Designing a nanobody against a thiamine-binding protein domain-containing protein

The starting design is a nanobody of 121 residues, modelled against a thiamine-binding protein domain-containing protein from Agaricomycetes.

Starting nanobody: QWQLVESGGGLVQAGGSLRLSCTASGFAVSKYIMAWYRQTAGNEREWVAFIDKKGIIDYAKSVKGRFTISRDNAKNTVYLQMNSLKPEDTAVYYCATVVINKRTGEKRIYWGQGTPVTVSS

Target, possibly a single domain of the protein: MEQNYDINMYLTVTLAPNSPYNKSPEALSTIHPLITHVGQVGALDDVQMLSVSKQGWAQRSEEVLASLKAAQGINRVDVQSLRQRSKRDEL

Backbone model:
Amino acid sequence: MEQNYDINMYLTVTLAPNSPYNKSPEALSTIHPLITHVGQVGALDDVQMLSVSKQGWAQRSEEVLASLKAAQGINRVDVQSLRQRSKRDEL
Amino acid sequence: QWQLVESGGGLVQAGGSLRLSCTASGFAVSKYIMAWYRQTAGNEREWVAFIDKKGIIDYAKSVKGRFTISRDNAKNTVYLQMNSLKPEDTAVYYCATVVINKRTGEKRIYWGQGTPVTVSS
Repeated sequence: MEQNYDINMYLTVTLAPNSPYNKSPEALSTIHPLITHVGQVGALDDVQMLSVSKQGWAQRSEEVLASLKAAQGINRVDVQSLRQRSKRDEL
Repeated sequence: QWQLVESGGGLVQAGGSLRLSCTASGFAVSKYIMAWYRQTAGNEREWVAFIDKKGIIDYAKSVKGRFTISRDNAKNTVYLQMNSLKPEDTAVYYCATVVINKRTGEKRIYWGQGTPVTVSS
């Protein structure tokens, strides 16, 4: 069941070539206590969707971003602060 | 009930090595993602490394090349070999498993009690 967008922020991460997260995307949930792996974005690829509660994001967004940037297999992190709920369906 | 017990922490000089152990009871370490975290005073817990069910591994950039995570399924134990230790590695180290409820998406983290590591300059 999909989560209520009123309670979550969403991020996308673009994975490096041969990233461990290509083979183990669920492990993205270990990088920070507030991060939960949601699923793949698109058909091919090396882009994964993550969720963070809005309450947690408001308090600790800098920590969340720093944790993702500290992981080797992640090339890029994008915040979906401008996205509507319908953008999740394009994943 | 699920338990994780860390051991192997202590005082070590910079440049030295320690091996941390995390022994699980109530579940098999081979069936879940296992991870190490560390916490310095006044800060939140920082991810260090994970090993998943298939043996896929990653490390935080700050420890890559110095730390090695491994697993011994027969002993139901996960290890963190820490080499070339620096004073900034001083922290309480925690073992954890992260479980996502497949039906609800709810995340639960099972923590050990932690083992302190002090690296003196």

Every structure and outcome here is computed, and none comes from a measurement. Residues are numbered sequentially along each chain, not by an antibody scheme.

The nanobody meets a patch of helices and loops with both its CDRs and its framework. CDR2 lies over target Pro20, Tyr21, Lys23, Ser24 and Ala27, while CDR1 touches Glu26 and Ala27. Framework residues Tyr37 and Trp47 rest against target Thr30, and framework Lys61 and Lys64 reach the area around target Gln72. CDR3 follows the target from Ser29 to Ile35. Each design makes one replacement in the template, meaning the best design so far, and is compared with it.

Asp58 in CDR2 touches target Pro20 and Tyr21 and hydrogen-bonds to the latter. What does D58S do?

Result: The replacement is predicted to be neutral, so the template stays. Serine keeps the Pro20 contact but loses Tyr21, while binder Phe50 gains a contact with target Ser24. The bond to Tyr21 seems dispensable in this setting.

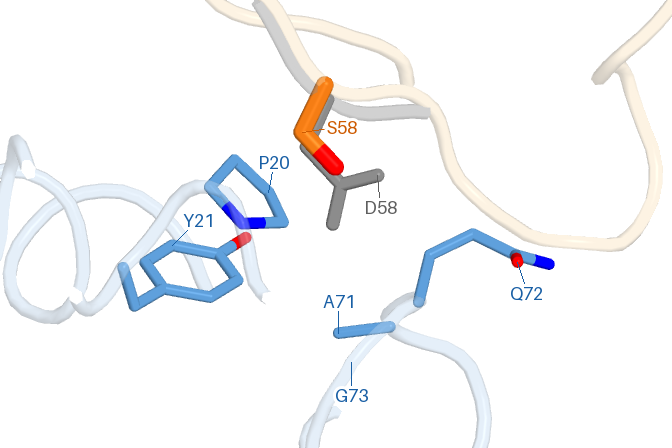
D58S near target Pro20, Tyr21 and Gln72, with the old side chain in gray, the new one in orange and target residues in blue. Throughout, dashed lines are the polar contacts of just the one model drawn; a bond that most other predictions lack is treated as absent in the text.

What if the same position becomes hydrophobic, with D58V?

Result: This design underperforms badly in silico. It has no reliable placement on the target, so its contacts cannot be read. Since serine is tolerated, the likely trouble is a branched, nonpolar side chain in a partly polar site.

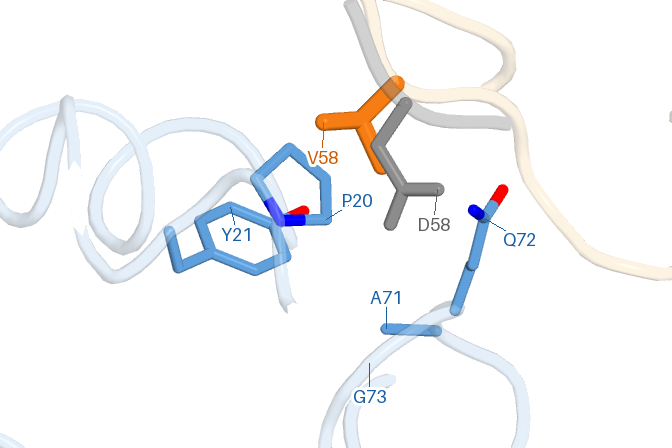
D58V beside target Pro20, Tyr21 and Gln72.

Ile56 in CDR2 lies against target Pro20, Lys23 and Ser24. How does I56V, which removes one carbon, fare?

Result: It is predicted to be beneficial and becomes the template. Valine touches the same residues, while binder Asp58 and the backbone of binder Tyr59 gain hydrogen bonds to target Gln72. Binder Glu44 also leaves the like charge of target Glu63, though binder Tyr37 loses its packing against target Thr30. The smaller side chain may let CDR2 settle more favorably.

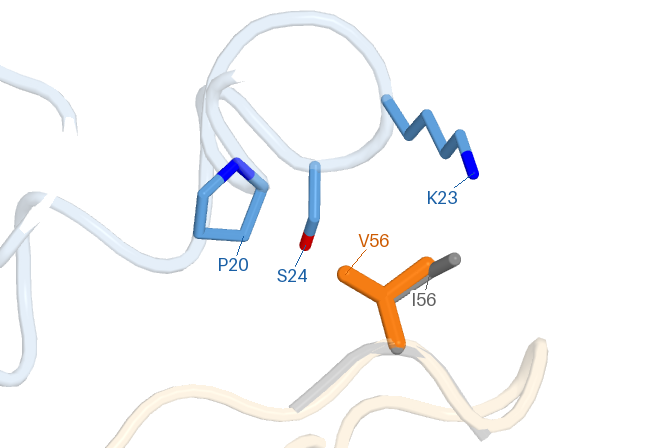
I56V with target Pro20, Lys23 and Ser24.

Lys107 in CDR3 hydrogen-bonds to the backbone of target Ser29, His32, Pro33 and Ile35. What follows from K107S?

Result: The replacement is predicted to be strongly deleterious. No dependable complex emerges. Lysine can offer its ammonium group to several backbone carbonyls at once, and serine is probably too short to reach them.

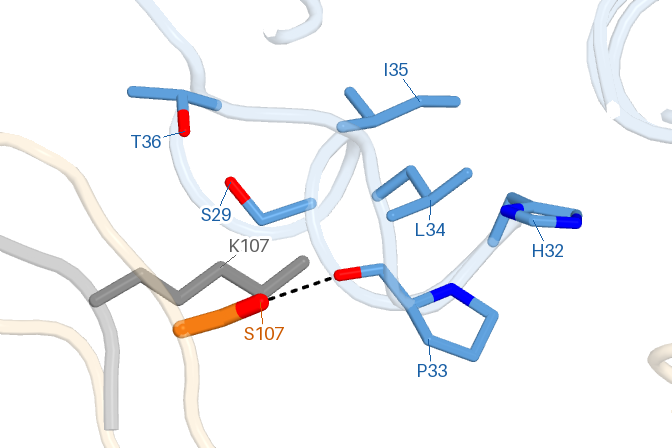
K107S at the target stretch from Ser29 to Thr36.

Its CDR3 neighbor Arg108 has no lasting contact with the target. Does R108K make a difference?

Result: The design ties with the template in silico and is set aside. Lysine keeps the positive charge and likewise stays off the target. Binder Tyr37 regains its packing with target Thr30, to no evident advantage.

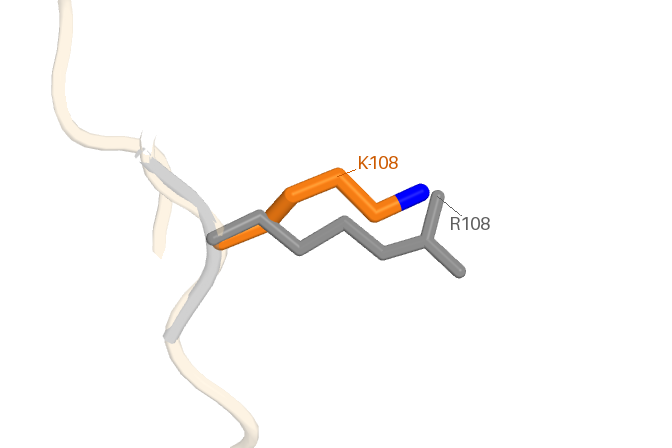
R108K, with no target residue near enough to draw.

Back at binder position 107, what happens with the polar ring brought by K107H?

Result: It underperforms by a wide margin in silico. Histidine touches target Ser29 and Ile35 and keeps hydrogen bonds to the backbone of Pro33 and Ile35, but those to Ser29 and His32 disappear. Binder Glu44 also comes close to target Glu63 again. A rigid, mostly uncharged ring apparently reproduces only part of what lysine does.

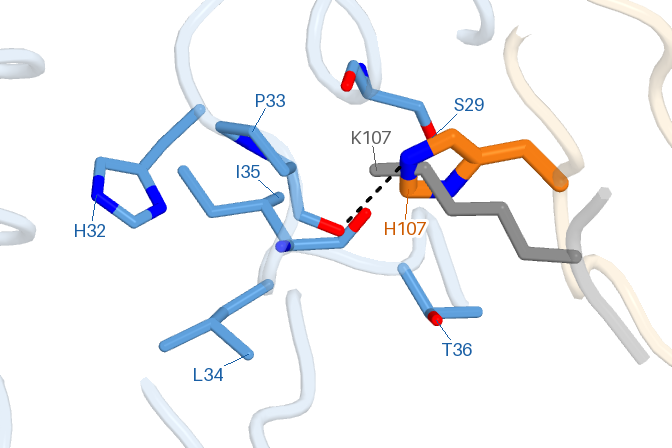
K107H among target Ser29, His32, Pro33 and Ile35.

N101D puts a negative charge into CDR3 with little change of shape. What is the effect?

Result: The prediction is neutral, and Asn101 stays. Neither side chain engages the target consistently, which may be why the charge matters so little.

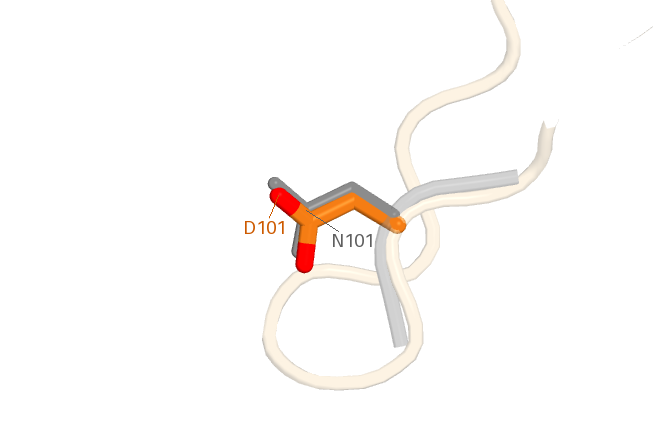
N101D, with no target residue within drawing range.

How does binder position 107 respond to a larger ring tipped with a hydroxyl, in K107Y?

Result: Tyrosine is predicted to be highly deleterious. The nanobody no longer finds a convincing position. Taken with serine and histidine, this suggests that hydrogen bonding alone is insufficient, and that the target backbone favors lysine's flexible reach and charge.

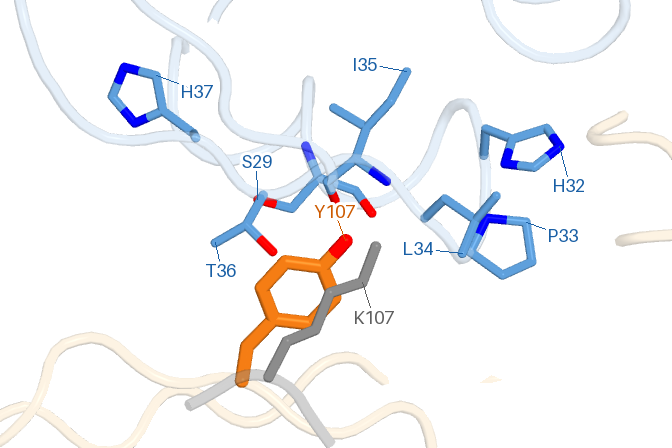
K107Y laid onto the earlier design's pose, near target Ser29 and His32 through His37.

Phe50 in CDR2 rests against target Tyr21 and Ala27. What does the added hydroxyl of F50Y do?

Result: The design greatly underperforms the template in silico. The ring keeps both contacts, but binder Trp47 loses target Ala71, and hydrogen bonds vanish from binder Asp58 to target Gln72 and from binder Lys61 to target Ala70. Making room for the hydroxyl may shift the nanobody away from that edge of the site.

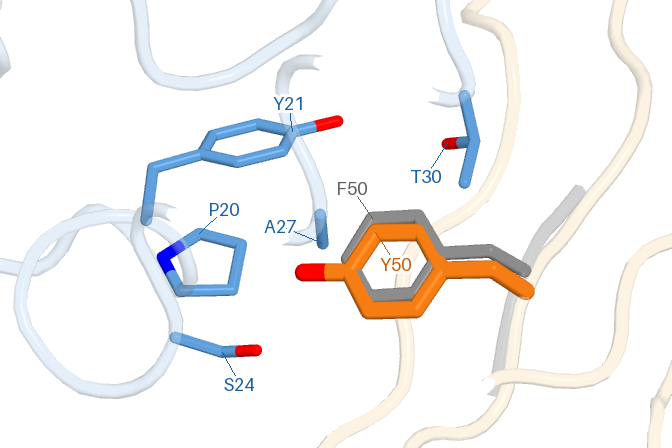
F50Y with target Tyr21, Ser24, Ala27 and Thr30.

Ile100 in CDR3 only grazes target Ser29 and Thr36. What comes of I100V?

Result: It outperforms the template in silico and is carried forward alongside I56V. Valine makes a definite contact with Thr36, perhaps because a shorter side chain fits there more easily. The gain comes even though binder Trp47 loses target Thr30 and binder Glu44 approaches target Glu63.

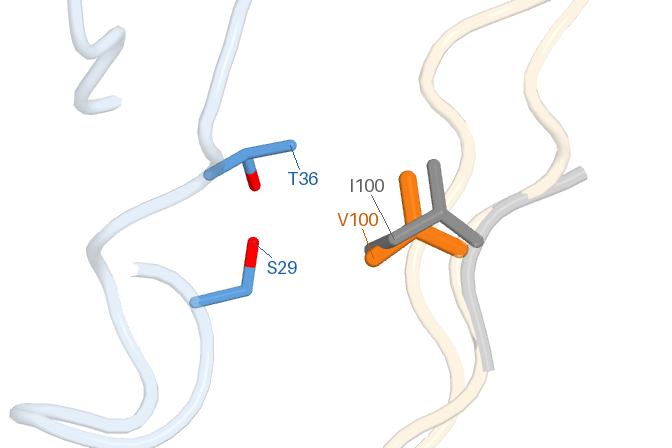
I100V next to target Ser29 and Thr36.

Ile109 in CDR3 leans on target Pro33. What about the smaller, more polar I109T?

Result: This is predicted to be neutral and is not kept. Threonine loses Pro33 and finds no steady partner, suggesting that this hydrophobic contact contributes little.

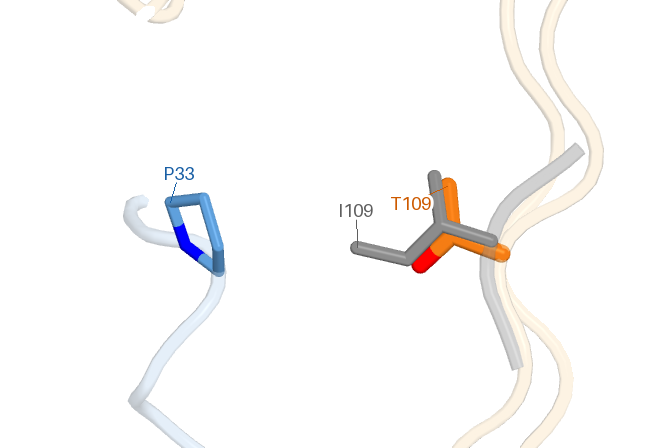
I109T beside target Pro33.

Gly105 in CDR3 just brushes target Thr36. What happens when G105T gives it a side chain?

Result: In silico the design is level with the template, which keeps its glycine. Threonine touches target Met1, and binder Tyr37 and Trp111 gain packing with target Thr30 and Pro33, respectively. Extra contacts do not necessarily improve a prediction.

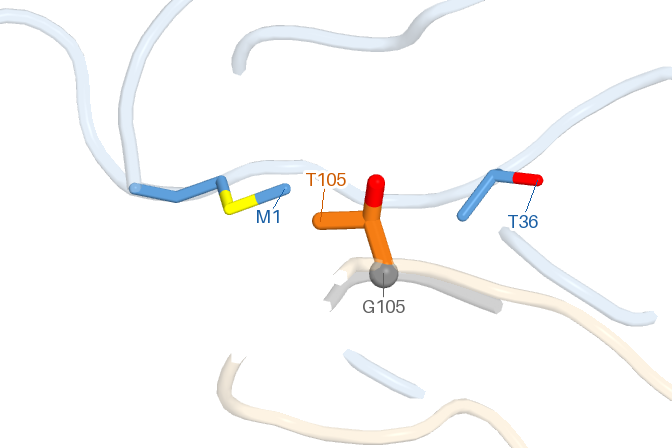
G105T with target Met1 and Thr36.

Binder Asp58 now hydrogen-bonds to target Tyr21 and the backbone of Gln72. How does its amide counterpart, D58N, compare?

Result: The replacement is predicted to be beneficial and joins the template. Asparagine keeps those bonds and the contacts with target Pro20 and Tyr21, though packing against Gln72 lapses. Binder Tyr37 and Trp47 settle onto target Thr30 as binder Ile33 leaves it, binder Phe50 gains target Ser24, and binder Glu44 loses its packing with target Arg60. An uncharged amide may be easier to bury, and it can both donate and accept hydrogen bonds.

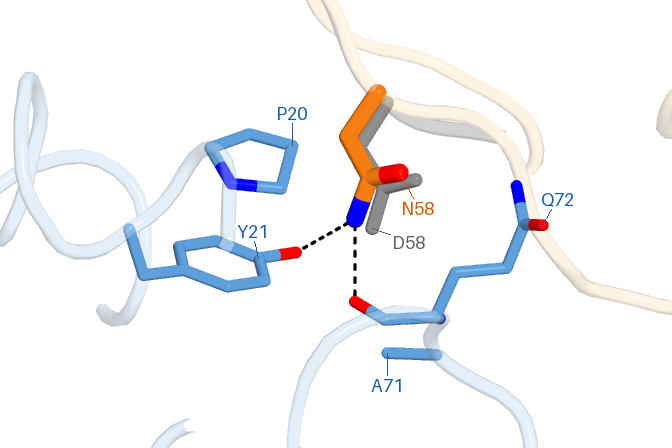
D58N among target Pro20, Tyr21, Ala71 and Gln72.

What if N58A trims that side chain to a methyl group?

Result: The design underperforms in silico, so Asn58 stays. Alanine touches target Pro20 and Gln72 but loses Tyr21 and the side-chain hydrogen bonds, which probably explains the decline. Unlike valine earlier, it still yields a defined complex, perhaps because it is small.

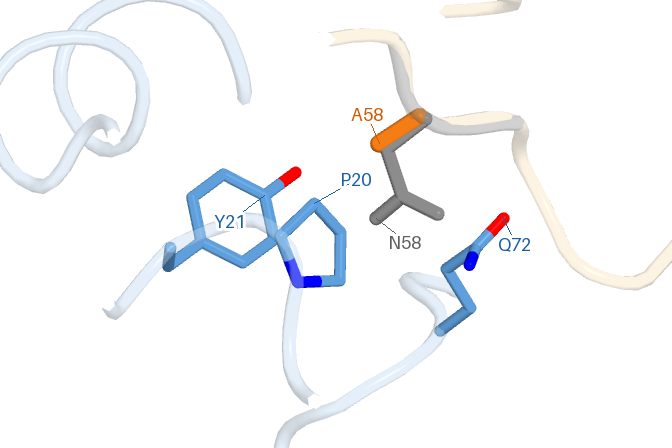
N58A near target Pro20, Tyr21 and Gln72.

Ile57 in CDR2 has only a glancing contact with target Pro20. Does moving its branch, with I57L, matter?

Result: The change is predicted to be neutral and is not adopted. Leucine is just as marginal to the interface, and binder Asn58 loses its packing with target Tyr21 at no apparent cost.

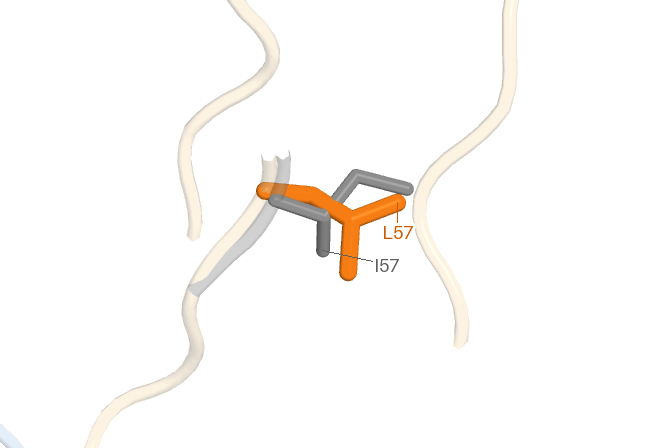
I57L, with no target residue close enough to show.

And what does a polar side chain do there, in I57T?

Result: It too matches the template in silico, leaving Ile57 in place. Threonine still skims target Pro20, while binder Asp52 gains packing with target Ser24 and binder Lys64 loses a hydrogen bond to target Gln72. The position seems tolerant of both shape and polarity.

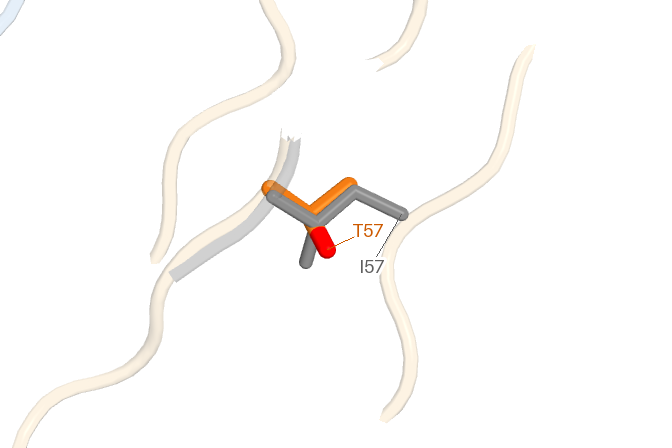
I57T, with the target too distant to be drawn.

Binder Phe50 now touches target Tyr21, Ser24 and Ala27. How does the flexible, charged chain of F50K fare?

Result: A strongly deleterious effect is predicted. The model gives no trustworthy arrangement of the two proteins. Lysine presumably gives up the ring's packing and puts a charge where even tyrosine's hydroxyl is poorly accommodated.

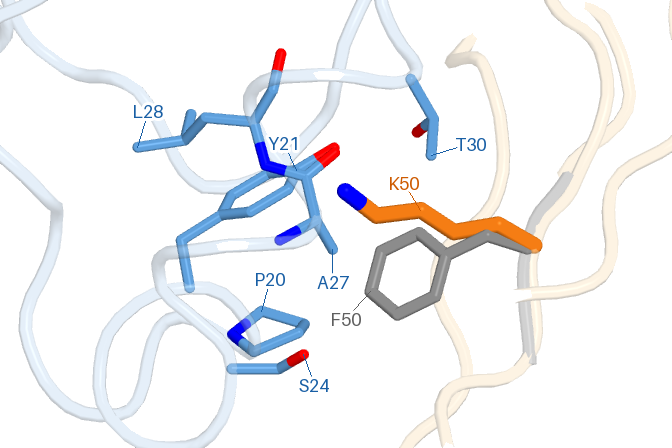
F50K laid onto the earlier design's pose, with target Tyr21, Ser24 and Ala27.

Tyr59 in CDR2 hydrogen-bonds to target Gln72 through its own backbone. What does Y59T change?

Result: The design is predicted to be neutral, and the template stands. The backbone bond survives and threonine adds another to Gln72, while binder Asp52 gains packing with target Ser24. However, binder Lys64 loses its bond to Gln72 and binder Asn58 its packing with target Tyr21, so gains and losses may cancel.

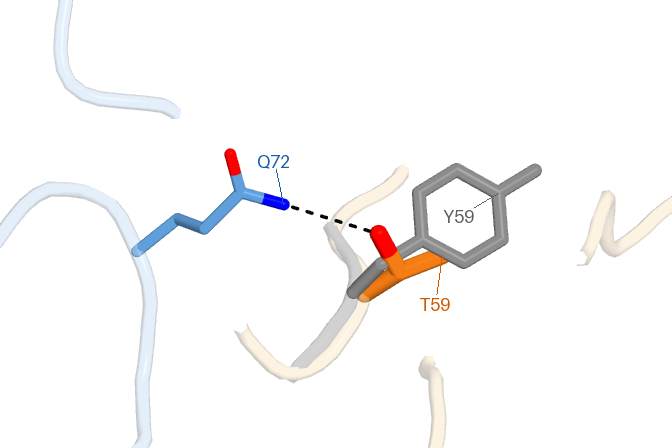
Y59T beside target Gln72.

Asp52 in CDR2 hydrogen-bonds to target Ser24. What is the effect of D52L, similar in shape but nonpolar?

Result: It underperforms severely in silico, with no well-defined docking. Leucine cannot make that hydrogen bond, and probably leaves the serine facing a greasy surface.

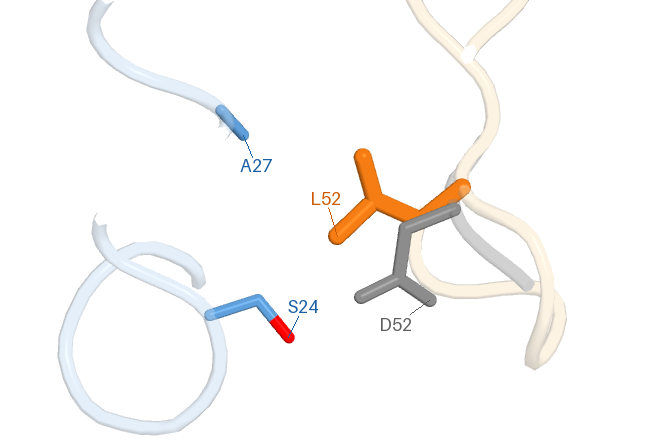
D52L near target Ser24 and Ala27.

The best design overall is I56V/D58N/I100V. It far outperforms the starting nanobody in silico, and its interface is predicted with confidence.

Final nanobody: QWQLVESGGGLVQAGGSLRLSCTASGFAVSKYIMAWYRQTAGNEREWVAFIDKKGVINYAKSVKGRFTISRDNAKNTVYLQMNSLKPEDTAVYYCATVVVNKRTGEKRIYWGQGTPVTVSS

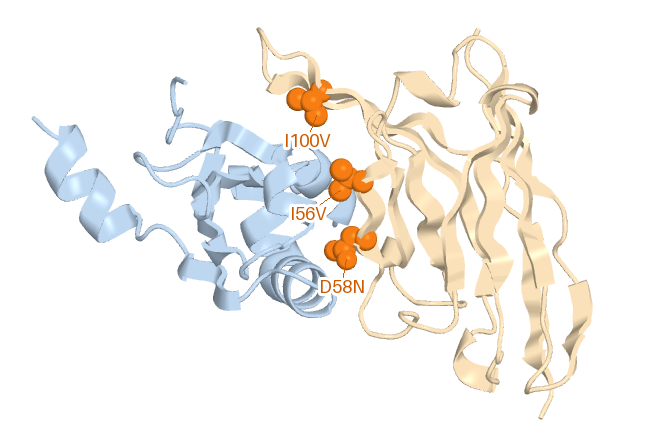
The final complex, with the target in pale blue, the binder in pale orange and the side chains of I56V/D58N/I100V as orange spheres.

What, then, does this target want from a binder? The predictions favor keeping Lys107 to reach the target backbone between Ser29 and Ile35, Phe50 to lay a nonpolar ring against target Tyr21 and Ala27, and Asp52 to give target Ser24 a polar partner. At binder position 58 they prefer asparagine, a neutral amide linking target Tyr21 and Gln72. At binder positions 56 and 100 they prefer valine to the bulkier isoleucine. Framework residues Tyr37, Trp47 and Lys61 also form part of the modelled interface, though no replacement tests them.

Binder positions 57, 59, 101, 105, 108 and 109 tolerate the replacements tried, without predicted gain. The predictions argue against a short or ring-shaped side chain at 107, a hydroxyl or positive charge at 50, and a nonpolar side chain in place of the hydrogen-bonding groups at 52 and 58.